# Mutating a nanobody against a Yersinia gp53-like domain

The target is a gp53-like domain-containing protein from Yersinia, possibly just one domain of it.

Target sequence: MSLFSKRVFTTNDYIRIPDVPGGLIIQIGLIPSLLPYVIGAQAFTWALPIPFPNKLLNASLTTASTATPNSSFANLALNPANVGPVTHLTGFVQNLRTDQSVSVFYIAIGY

Starting nanobody, numbered sequentially: QVQLQESGGGLVQAGGSLRLSCAASEHLSRFAGLGWFRQAPGKEREFVAAIRVYNDTTYYADSVKGRFTISRDNAKRTQYLQMSSLKPEDTAVYYCAATNVFLANRPDLGYGYWGQGTQVTVSS

Structure prediction before any mutation:
Amino acid sequence: MSLFSKRVFTTNDYIRIPDVPGGLIIQIGLIPSLLPYVIGAQAFTWALPIPFPNKLLNASLTTASTATPNSSFANLALNPANVGPVTHLTGFVQNLRTDQSVSVFYIAIGY
Amino acid sequence: QVQLQESGGGLVQAGGSLRLSCAASEHLSRFAGLGWFRQAPGKEREFVAAIRVYNDTTYYADSVKGRFTISRDNAKRTQYLQMSSLKPEDTAVYYCAATNVFLANRPDLGYGYWGQGTQVTVSS
């Protein structure tokens, strides 16, 4: 038996790091094809794999596209004064090219 | 496995009311958006209503505004479509749906979880 359980991750997943009750939560995922082959902007709301019961501390978004170089960006609409459960991420994505489809990778950290 | 099951369909006279229910096998906050669609015979499936789970903002197709109301009850894991002032053209199979991503500019897109449908028939 290994010292750690074997882990199989899925595309939208999370881990807990023991330090406090409930642990520090790190969540990852891919928000697929928000703007397929169209120039424009889209506001989105994404359901996290699990809630942050107390607070979202930080999150980072990275656009992914089918073209290189990538002409896209994404922003998170984070309210730093918000204390309490967080179940969703809200943000914007923009596609600047008609020959690419844009998705968003994220990492979110909280407790 | 996420499962959605509609109920409450049936036959109703024009001007009447019905409430459709959609029970989910998981807590509704697991989704970003909940919606209702309908399909009349020989026509494409069309968007009826949606609710954004984050803040309960509602969206409606123009053909049903003022007559239909979407809502949810988290404790019962159920979304509802209250239909009033029903017309014969509302006759369709109604489907409940859910999505992990809600698109505020296109509340009709992105639905990956679907019920099997419930028939609503409005007689003249």
């Amino acid at each position: 038996m290994s010292l750690f359980s074997k882990r199989v991750f899925t595309t939208n997943d999370y881990i807990r790091i023991p330090d406090v009750p409930g642990g520090l939560i790190i969540q990852i995922g891919l928000i697929p094809s928000l703007l397929p082959y169209v120039i424009g902007a889209q506001a989105f709301t994404w359901a996290l794999p699990i809630p942050f019961p107390n607070k979202l501390l930080n999150a980072s978004l990275t656009t992914a596209s089918t073209a290189t170089p990538n002409s896209s960006f994404a922003n998170l609409a984070l309210n730093p004064a918000n204390v309490g459960p967080v179940t969703h991420l809200t943000g914007f994505v923009q596609n600047l090219r008609t020959d690419q489809s844009v998705s968003v990778f994220y990492i979110a950290i909280g407790y | 496995q996420v499962q959605l099951q509609e109920s409450g369909g049936g036959l109703v006279q024009a001007g009447g009311s019905l409430r459709l229910s959609c029970a989910a096998s998981e807590h509704l906050s697991r989704f970003a958006g909940l919606g209702w669609f309908r399909q009349a015979p020989g026509k494409e499936r069309e968007f009826v209503a949606a609710i954004r789970v984050y803040n309960d903002t509602t969206y409606y197709a123009d053909s049903v505004k003022g007559r239909f109301t979407i809502s949810r009850d988290n404790a019962k894991r159920t979304q509802y479509l209250q239909m009033s002032s029903l017309k014969p053209e509302d006759t369709a199979v109604y489907y409940c749906a859910a999505t992990n991503v809600f698109l505020a500019n296109r509340p009709d897109l992105g639905y990956g979880y679907w019920g099997q449908g419930t028939q609503v028939t409005v007689s003249s």

All structures and binding effects here come from computational prediction, not laboratory measurement.

## The CDR loops around target T45 and W46

Round 1 tries Y54→D in CDR2, which is predicted to make the binder more potent. The tyrosine only rests against target T90, whereas aspartate hydrogen-bonds to it and also contacts target T45 and H88. A short hydrogen-bond acceptor seems to suit this polar patch. D54 joins the baseline.

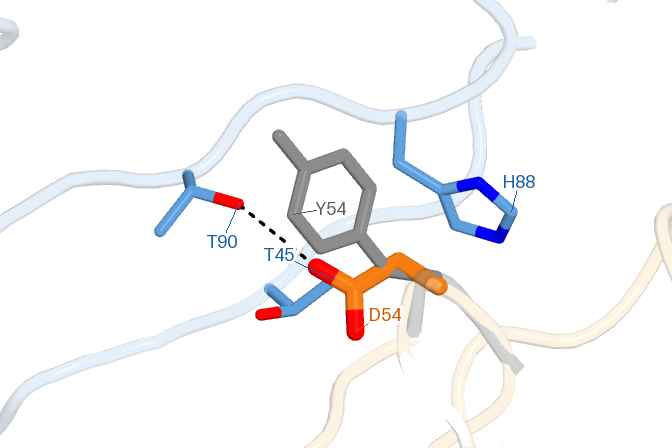
Y54→D beside target T45, H88 and T90, with the old side chain gray, the new one orange and target residues blue. Only one of the repeated predictions is pictured each time, with dashes for its possible hydrogen bonds; some don't hold up in repeat predictions, and the text doesn't count them.

Round 2 pairs F102→G with N105→D in CDR3. Predicted binding is much weaker, and the model cannot place the binder reliably. In the baseline, F102 makes a backbone hydrogen bond with target T45, and N105 engages target A41 and Q42. Glycine may loosen the loop, or the new charge may fit poorly. Neither is kept.

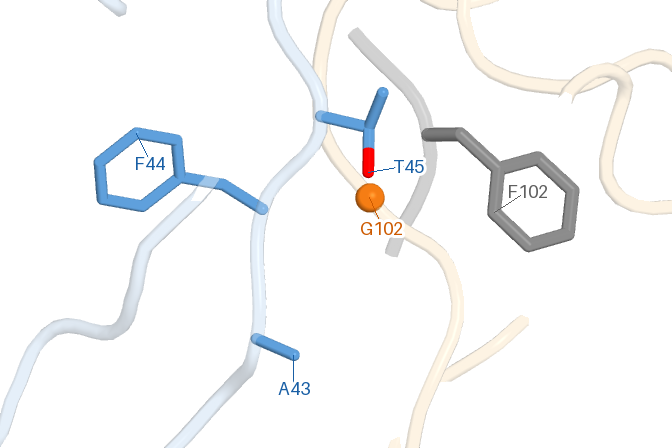
F102→G near target A43, F44 and T45.

Round 3 combines N100→R and V101→I in CDR3, and the pair is predicted to favor binding. Arginine preserves the contact with target W46 and the backbone bond with A47. Isoleucine, one carbon larger than valine, keeps target I31 and W46 and adds P32 and L34, plausibly filling this hydrophobic patch better. Binder L103 also shifts from target Q42 to L34 and F44. Both mutations carry forward.

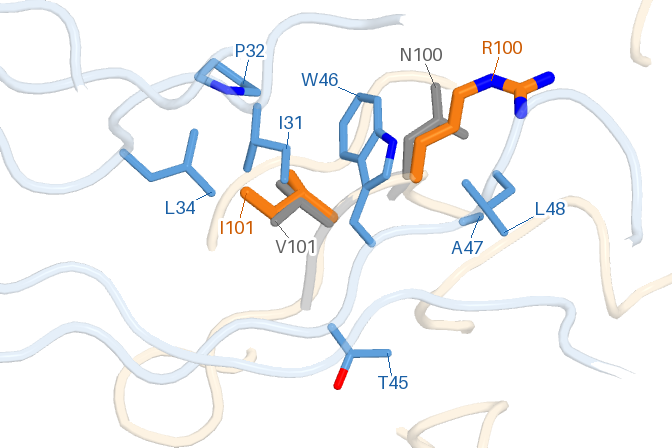
N100→R and V101→I near target I31, P32, L34, W46 and A47.

Round 4 brings S29→Y in CDR1 and F102→I in CDR3, and computed affinity moves upward. Tyrosine keeps serine's contact with target T87 and reaches P51, a good partner for an aromatic ring. I102 retains the backbone bond and now also nestles against target T45, as does binder R52. Binder R100 adds a hydrogen bond to the backbone of target A47. Both mutations enter the baseline, though their contributions cannot be separated.

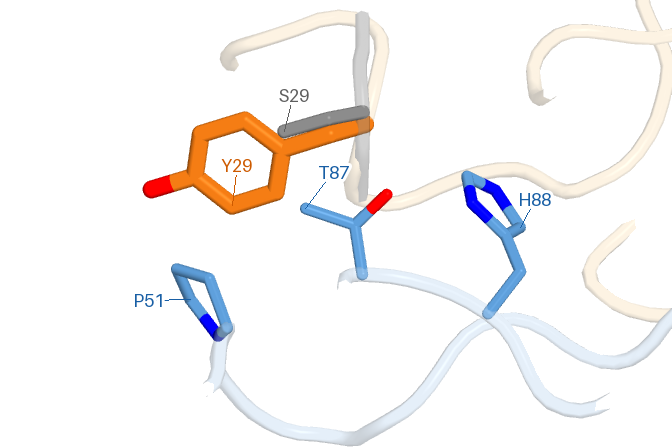
S29→Y near target P51, T87 and H88.

## The hydrophobic patch and the CDR2 flank

Round 5 tests I101→F with L109→Q, both in CDR3. Predicted affinity sinks far below the baseline. Phenylalanine keeps target L34 and W46 but loses I31, P32 and F44, while polar glutamine gives up leucine's hold on L34 and L35. A poorly fitting ring, lost hydrophobic cover or both could be responsible. The baseline stands.

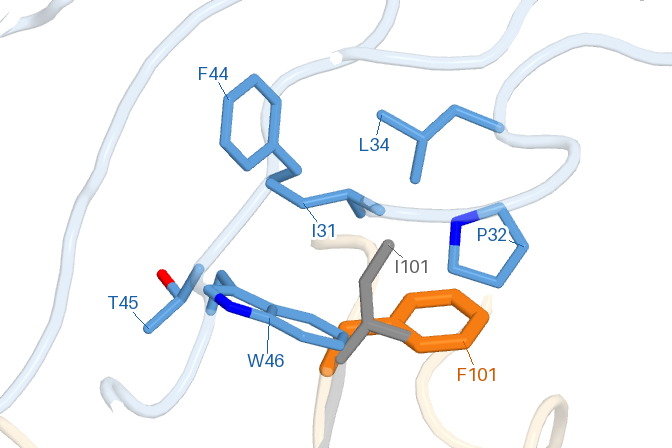
I101→F among target I31, P32, L34, F44 and W46.

Round 6 makes T57→S in CDR2, leaving predicted potency about the same. Neither residue has a lasting contact with the target, so removing a methyl group here probably matters little. T57 stays.

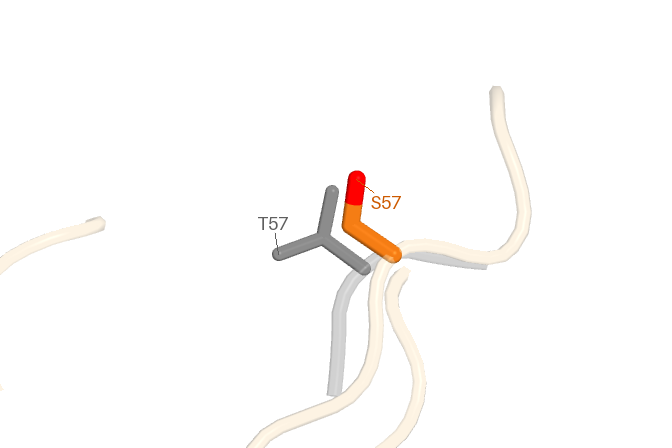
T57→S, with no target residue close enough to draw.

Round 7 applies the reversions R100→N and I101→V, and modelled binding is weaker. Asparagine keeps the backbone pairing with target A47 but lacks arginine's extra hydrogen bond, and valine no longer reaches target P32, L34 or F44. Either loss could matter, and R100 and I101 remain.

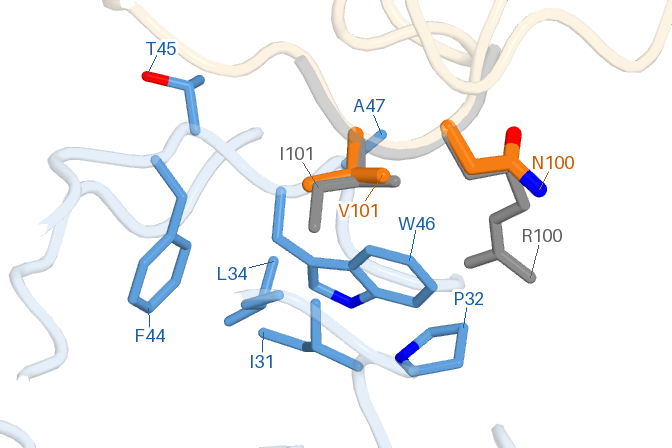
R100→N and I101→V near target I31, P32, L34, F44, W46 and A47.

Round 8 couples F31→M in CDR1 with R52→G in CDR2, which is predicted to be very unfavorable. No dependable complex emerges. Glycine cannot replace arginine's hydrogen bond to target T45. F31 bonds to target H88 through its backbone, so its ring might matter by shaping the loop. Both mutations are dropped.

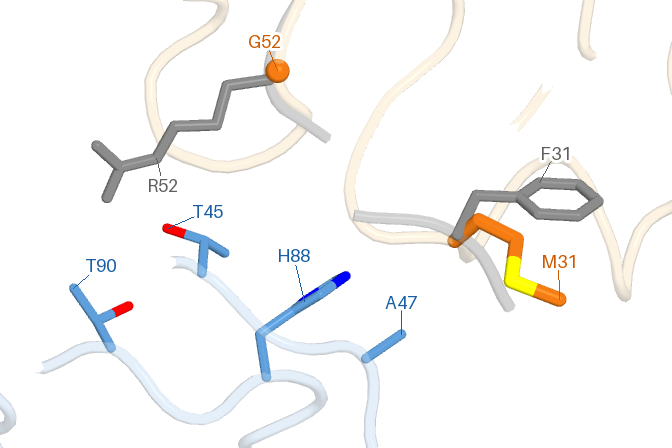
F31→M and R52→G near target T45, A47, H88 and T90.

Round 9 introduces V53→N in CDR2 and L109→V in CDR3, and expected affinity falls sharply. Asparagine only grazes target H88, where valine sat snugly, while V109 still reaches target L34 and L35. Binder Y29, A32 and R52 also lose contacts, suggesting that the CDR1 and CDR2 side sits less well. The baseline is unchanged.

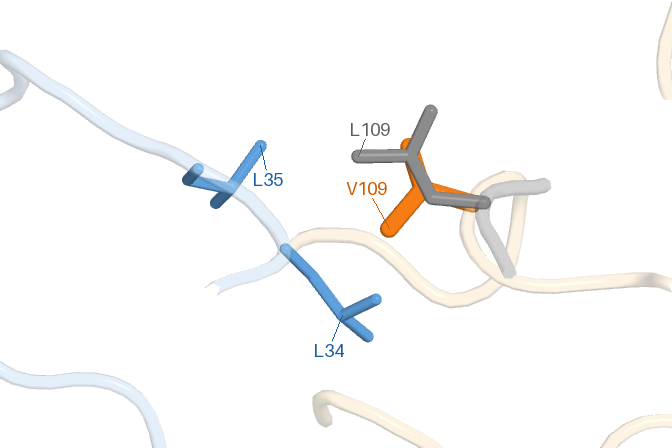
L109→V beside target L34 and L35.

## CDR3 against target L34, L35 and F44

Round 10 tries L103→K, whose predicted affinity lands far below the baseline. Leucine lies against target L34, L35 and F44. Lysine keeps only L34 of these and turns toward polar Q42, probably because its charge is poorly accommodated on a hydrophobic surface. L103 stays.

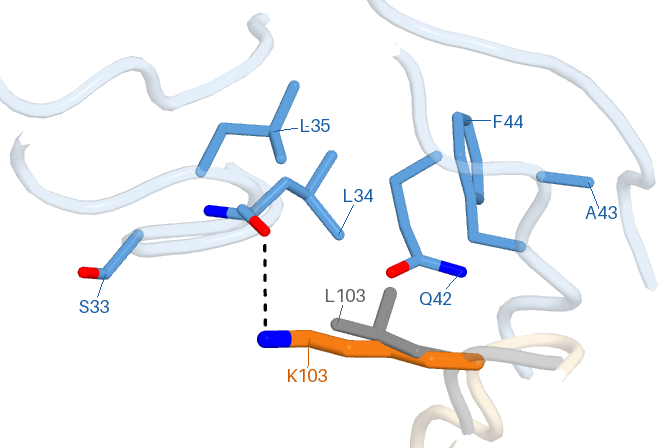
L103→K near target L34, L35, Q42 and F44.

Round 11 makes I101→T, which is predicted to render the binder far less potent. Threonine holds target I31 and W46 but not P32, L34 or F44, and binder L103 slips off target L34 and L35. The smaller, more polar side chain apparently supports this cluster poorly, and it is discarded.

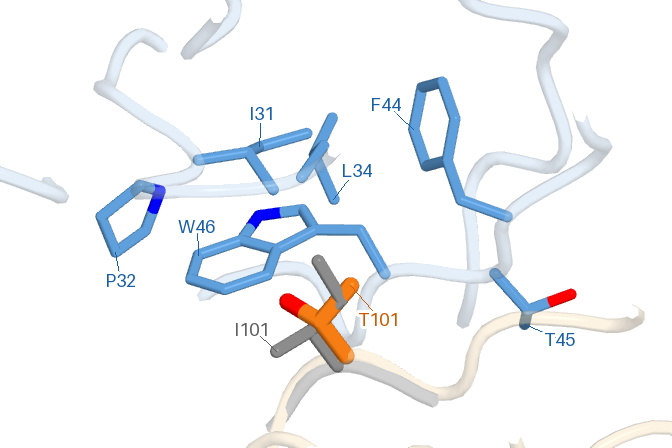
I101→T among target I31, P32, L34, F44 and W46.

Round 12 combines L103→M and A104→V, and computed binding is weaker. Methionine keeps target L34 and F44 but trades L35 for Q42. Valine preserves the backbone bond with target A43 and adds side-chain contact there, which may not offset losing L35. Neither is adopted.

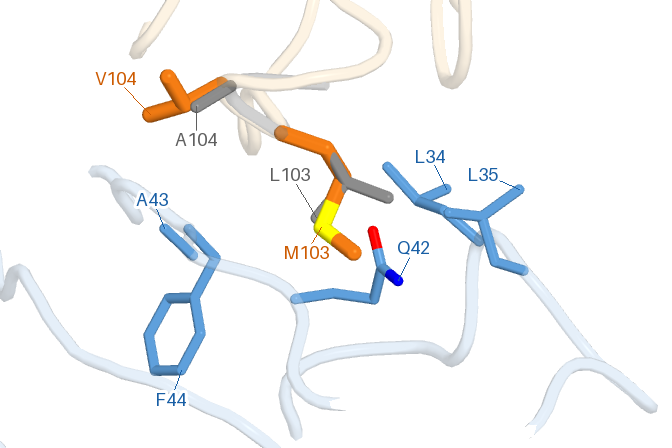
L103→M and A104→V near target L34, L35, Q42, A43 and F44.

Round 13 tests I101→V alone, and it is predicted to be unfavorable. Contacts with target P32, L34 and F44 vanish, and binder L103 again leaves target L34 and L35 for Q42. This isolates the value of isoleucine's extra carbon, so I101 stays. Threonine is about valine's size yet fares worse, suggesting that polarity carries its own cost.

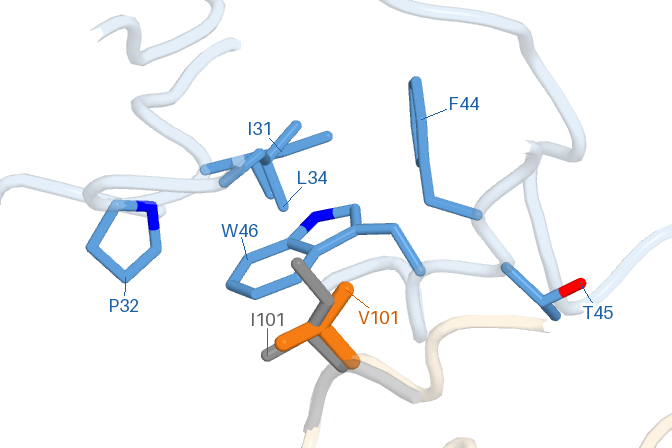
I101→V among target I31, P32, L34, F44 and W46.

Round 14 introduces G110→I in CDR3, and modelled affinity drops steeply. Glycine just brushes target L34, and isoleucine finds no stable contact. Meanwhile, binder I101 loses target P32 and binder L103 loses target L34. The loop may need glycine's small size or backbone freedom, and G110 is retained.

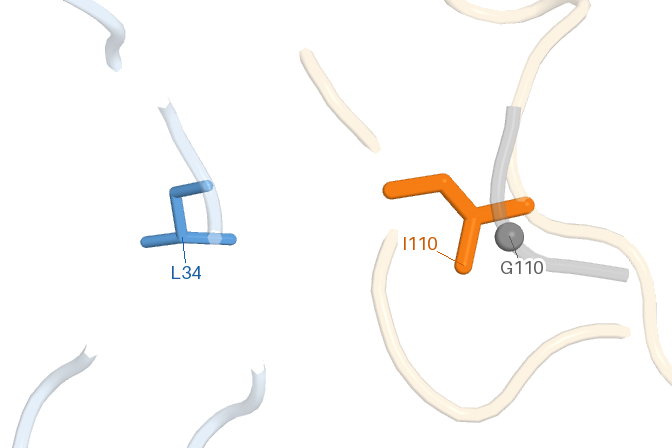
G110→I near target L34.

## The central strand and its surroundings

Round 15 pairs D54→E with I101→P. Predicted affinity ends up far below the baseline, and the binder's position becomes uncertain. Glutamate may be too long for aspartate's place by target T90, while proline could distort the stretch of CDR3 that pairs with target T45 and A47. Neither is kept.

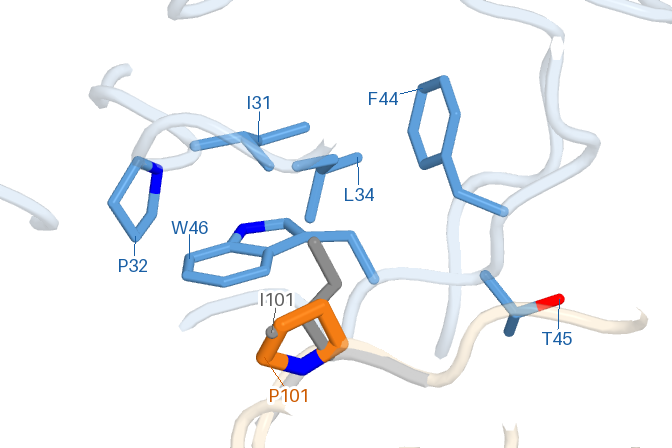
I101→P near target I31, P32, L34, F44, T45 and W46.

Round 16 tries V53→W with R100→N, which is predicted to leave the binder much less potent. Tryptophan still touches target H88, but neighboring binder D54 loses contact with target T45 and H88, perhaps displaced by the bulky ring. N100 again lacks the extra bond to target A47. The baseline holds.

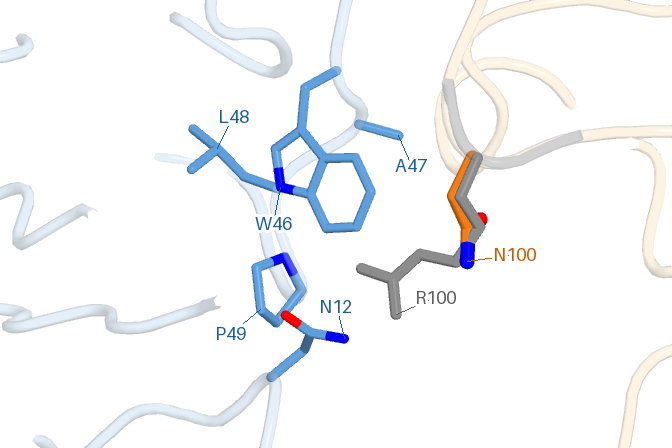
R100→N near target N12, W46, A47, L48 and P49.

Round 17 brings R30→N in CDR1 and L103→E, and predicted binding is much weaker. Binder position 30 only skims target A47 and P49 either way. Glutamate abandons target L34, L35 and F44 for Q42 and A43, hydrogen-bonding to the A43 backbone while binder A104 loses its own bond there. Charge at 103 is the likelier culprit, given the lysine result. Both are rejected.

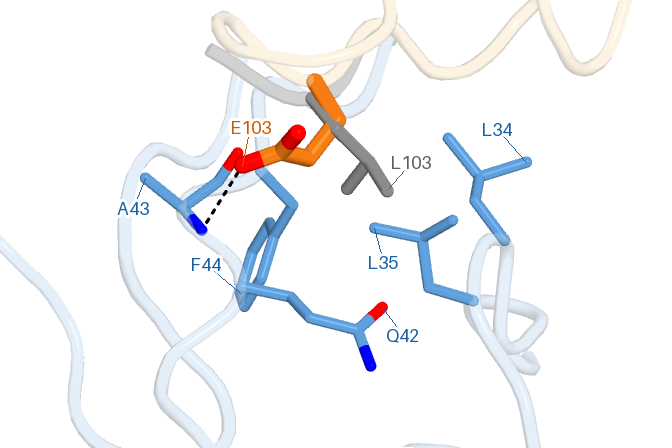
L103→E near target L34, L35, Q42, A43 and F44.

Round 18 combines L103→I and A104→L, a pair computed to be unfavorable. Isoleucine keeps target L34 but exchanges L35 and F44 for Q42, hinting that shape matters alongside hydrophobicity. L104 adds contact with target A43, while binder D54 loses its hydrogen bond to target T90. Neither carries forward.

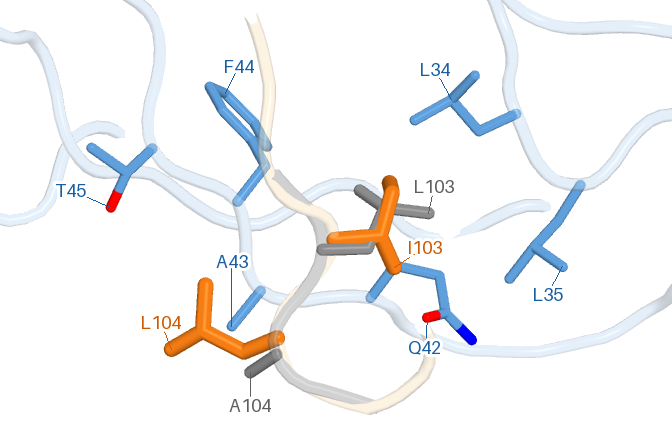
L103→I and A104→L near target L34, L35, Q42, A43 and F44.

Round 19 makes I101→G, and predicted affinity moves far downward. Without a side chain, the residue merely grazes target T45 and W46, presumably leaving the hydrophobic patch unfilled. Binder I102 and R106 also lose their packing against target T45 and L35, respectively. I101 stays.

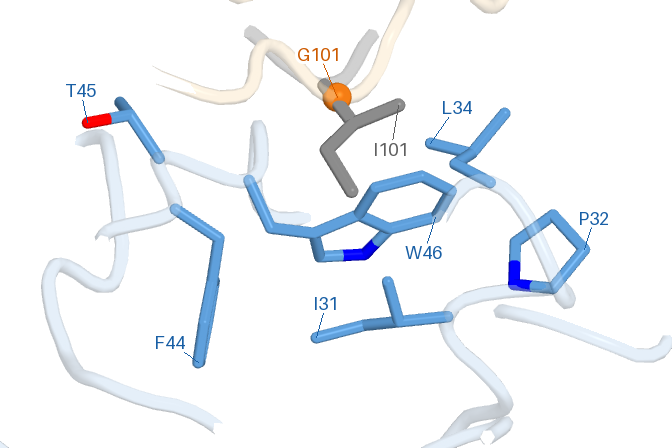
I101→G near target I31, P32, L34, F44 and W46.

## What the target wants

The best design is the round 4 baseline, carrying S29→Y, Y54→D, N100→R, V101→I and F102→I. It is predicted to bind far better than the start, with moderate confidence in the modelled interface.

Final sequence: QVQLQESGGGLVQAGGSLRLSCAASEHLYRFAGLGWFRQAPGKEREFVAAIRVDNDTTYYADSVKGRFTISRDNAKRTQYLQMSSLKPEDTAVYYCAATRIILANRPDLGYGYWGQGTQVTVSS

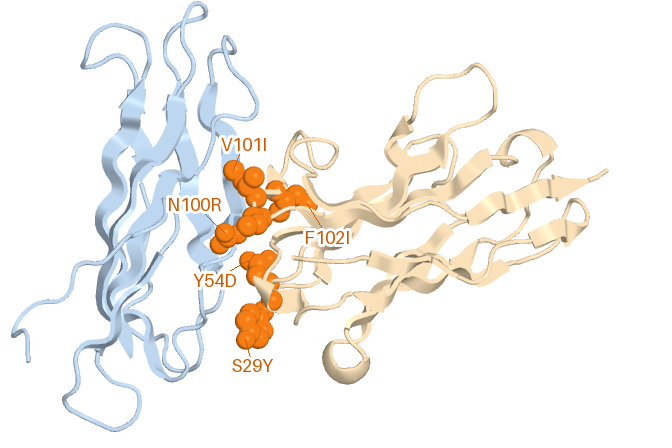
The final complex, with the target pale blue, the binder pale orange and side chains that differ from the start as orange spheres.

The predictions favor a CDR3 whose residues 100, 102 and 104 make backbone hydrogen bonds with target A47, T45 and A43. Beside that strand, target I31, P32, L34, L35, F44 and W46 call for well-fitted aliphatic side chains. The evidence is clearest for isoleucine at binder position 101 and leucine at 103, with L109 adding cover and glycine preferred at 110.

On the polar side, the predictions favor a short acceptor, binder D54, at target T90. The supporting binder residues are R52 at target T45, V53 at H88, R100 at A47, I102 at T45 and Y29 at P51, though none was tested alone.

The changes to avoid, by these predictions, are a smaller or polar residue at binder position 101, a charge at 103 and bulk at 110. New contacts at the edge, such as target Q42, do not appear to repay the loss of the hydrophobic core.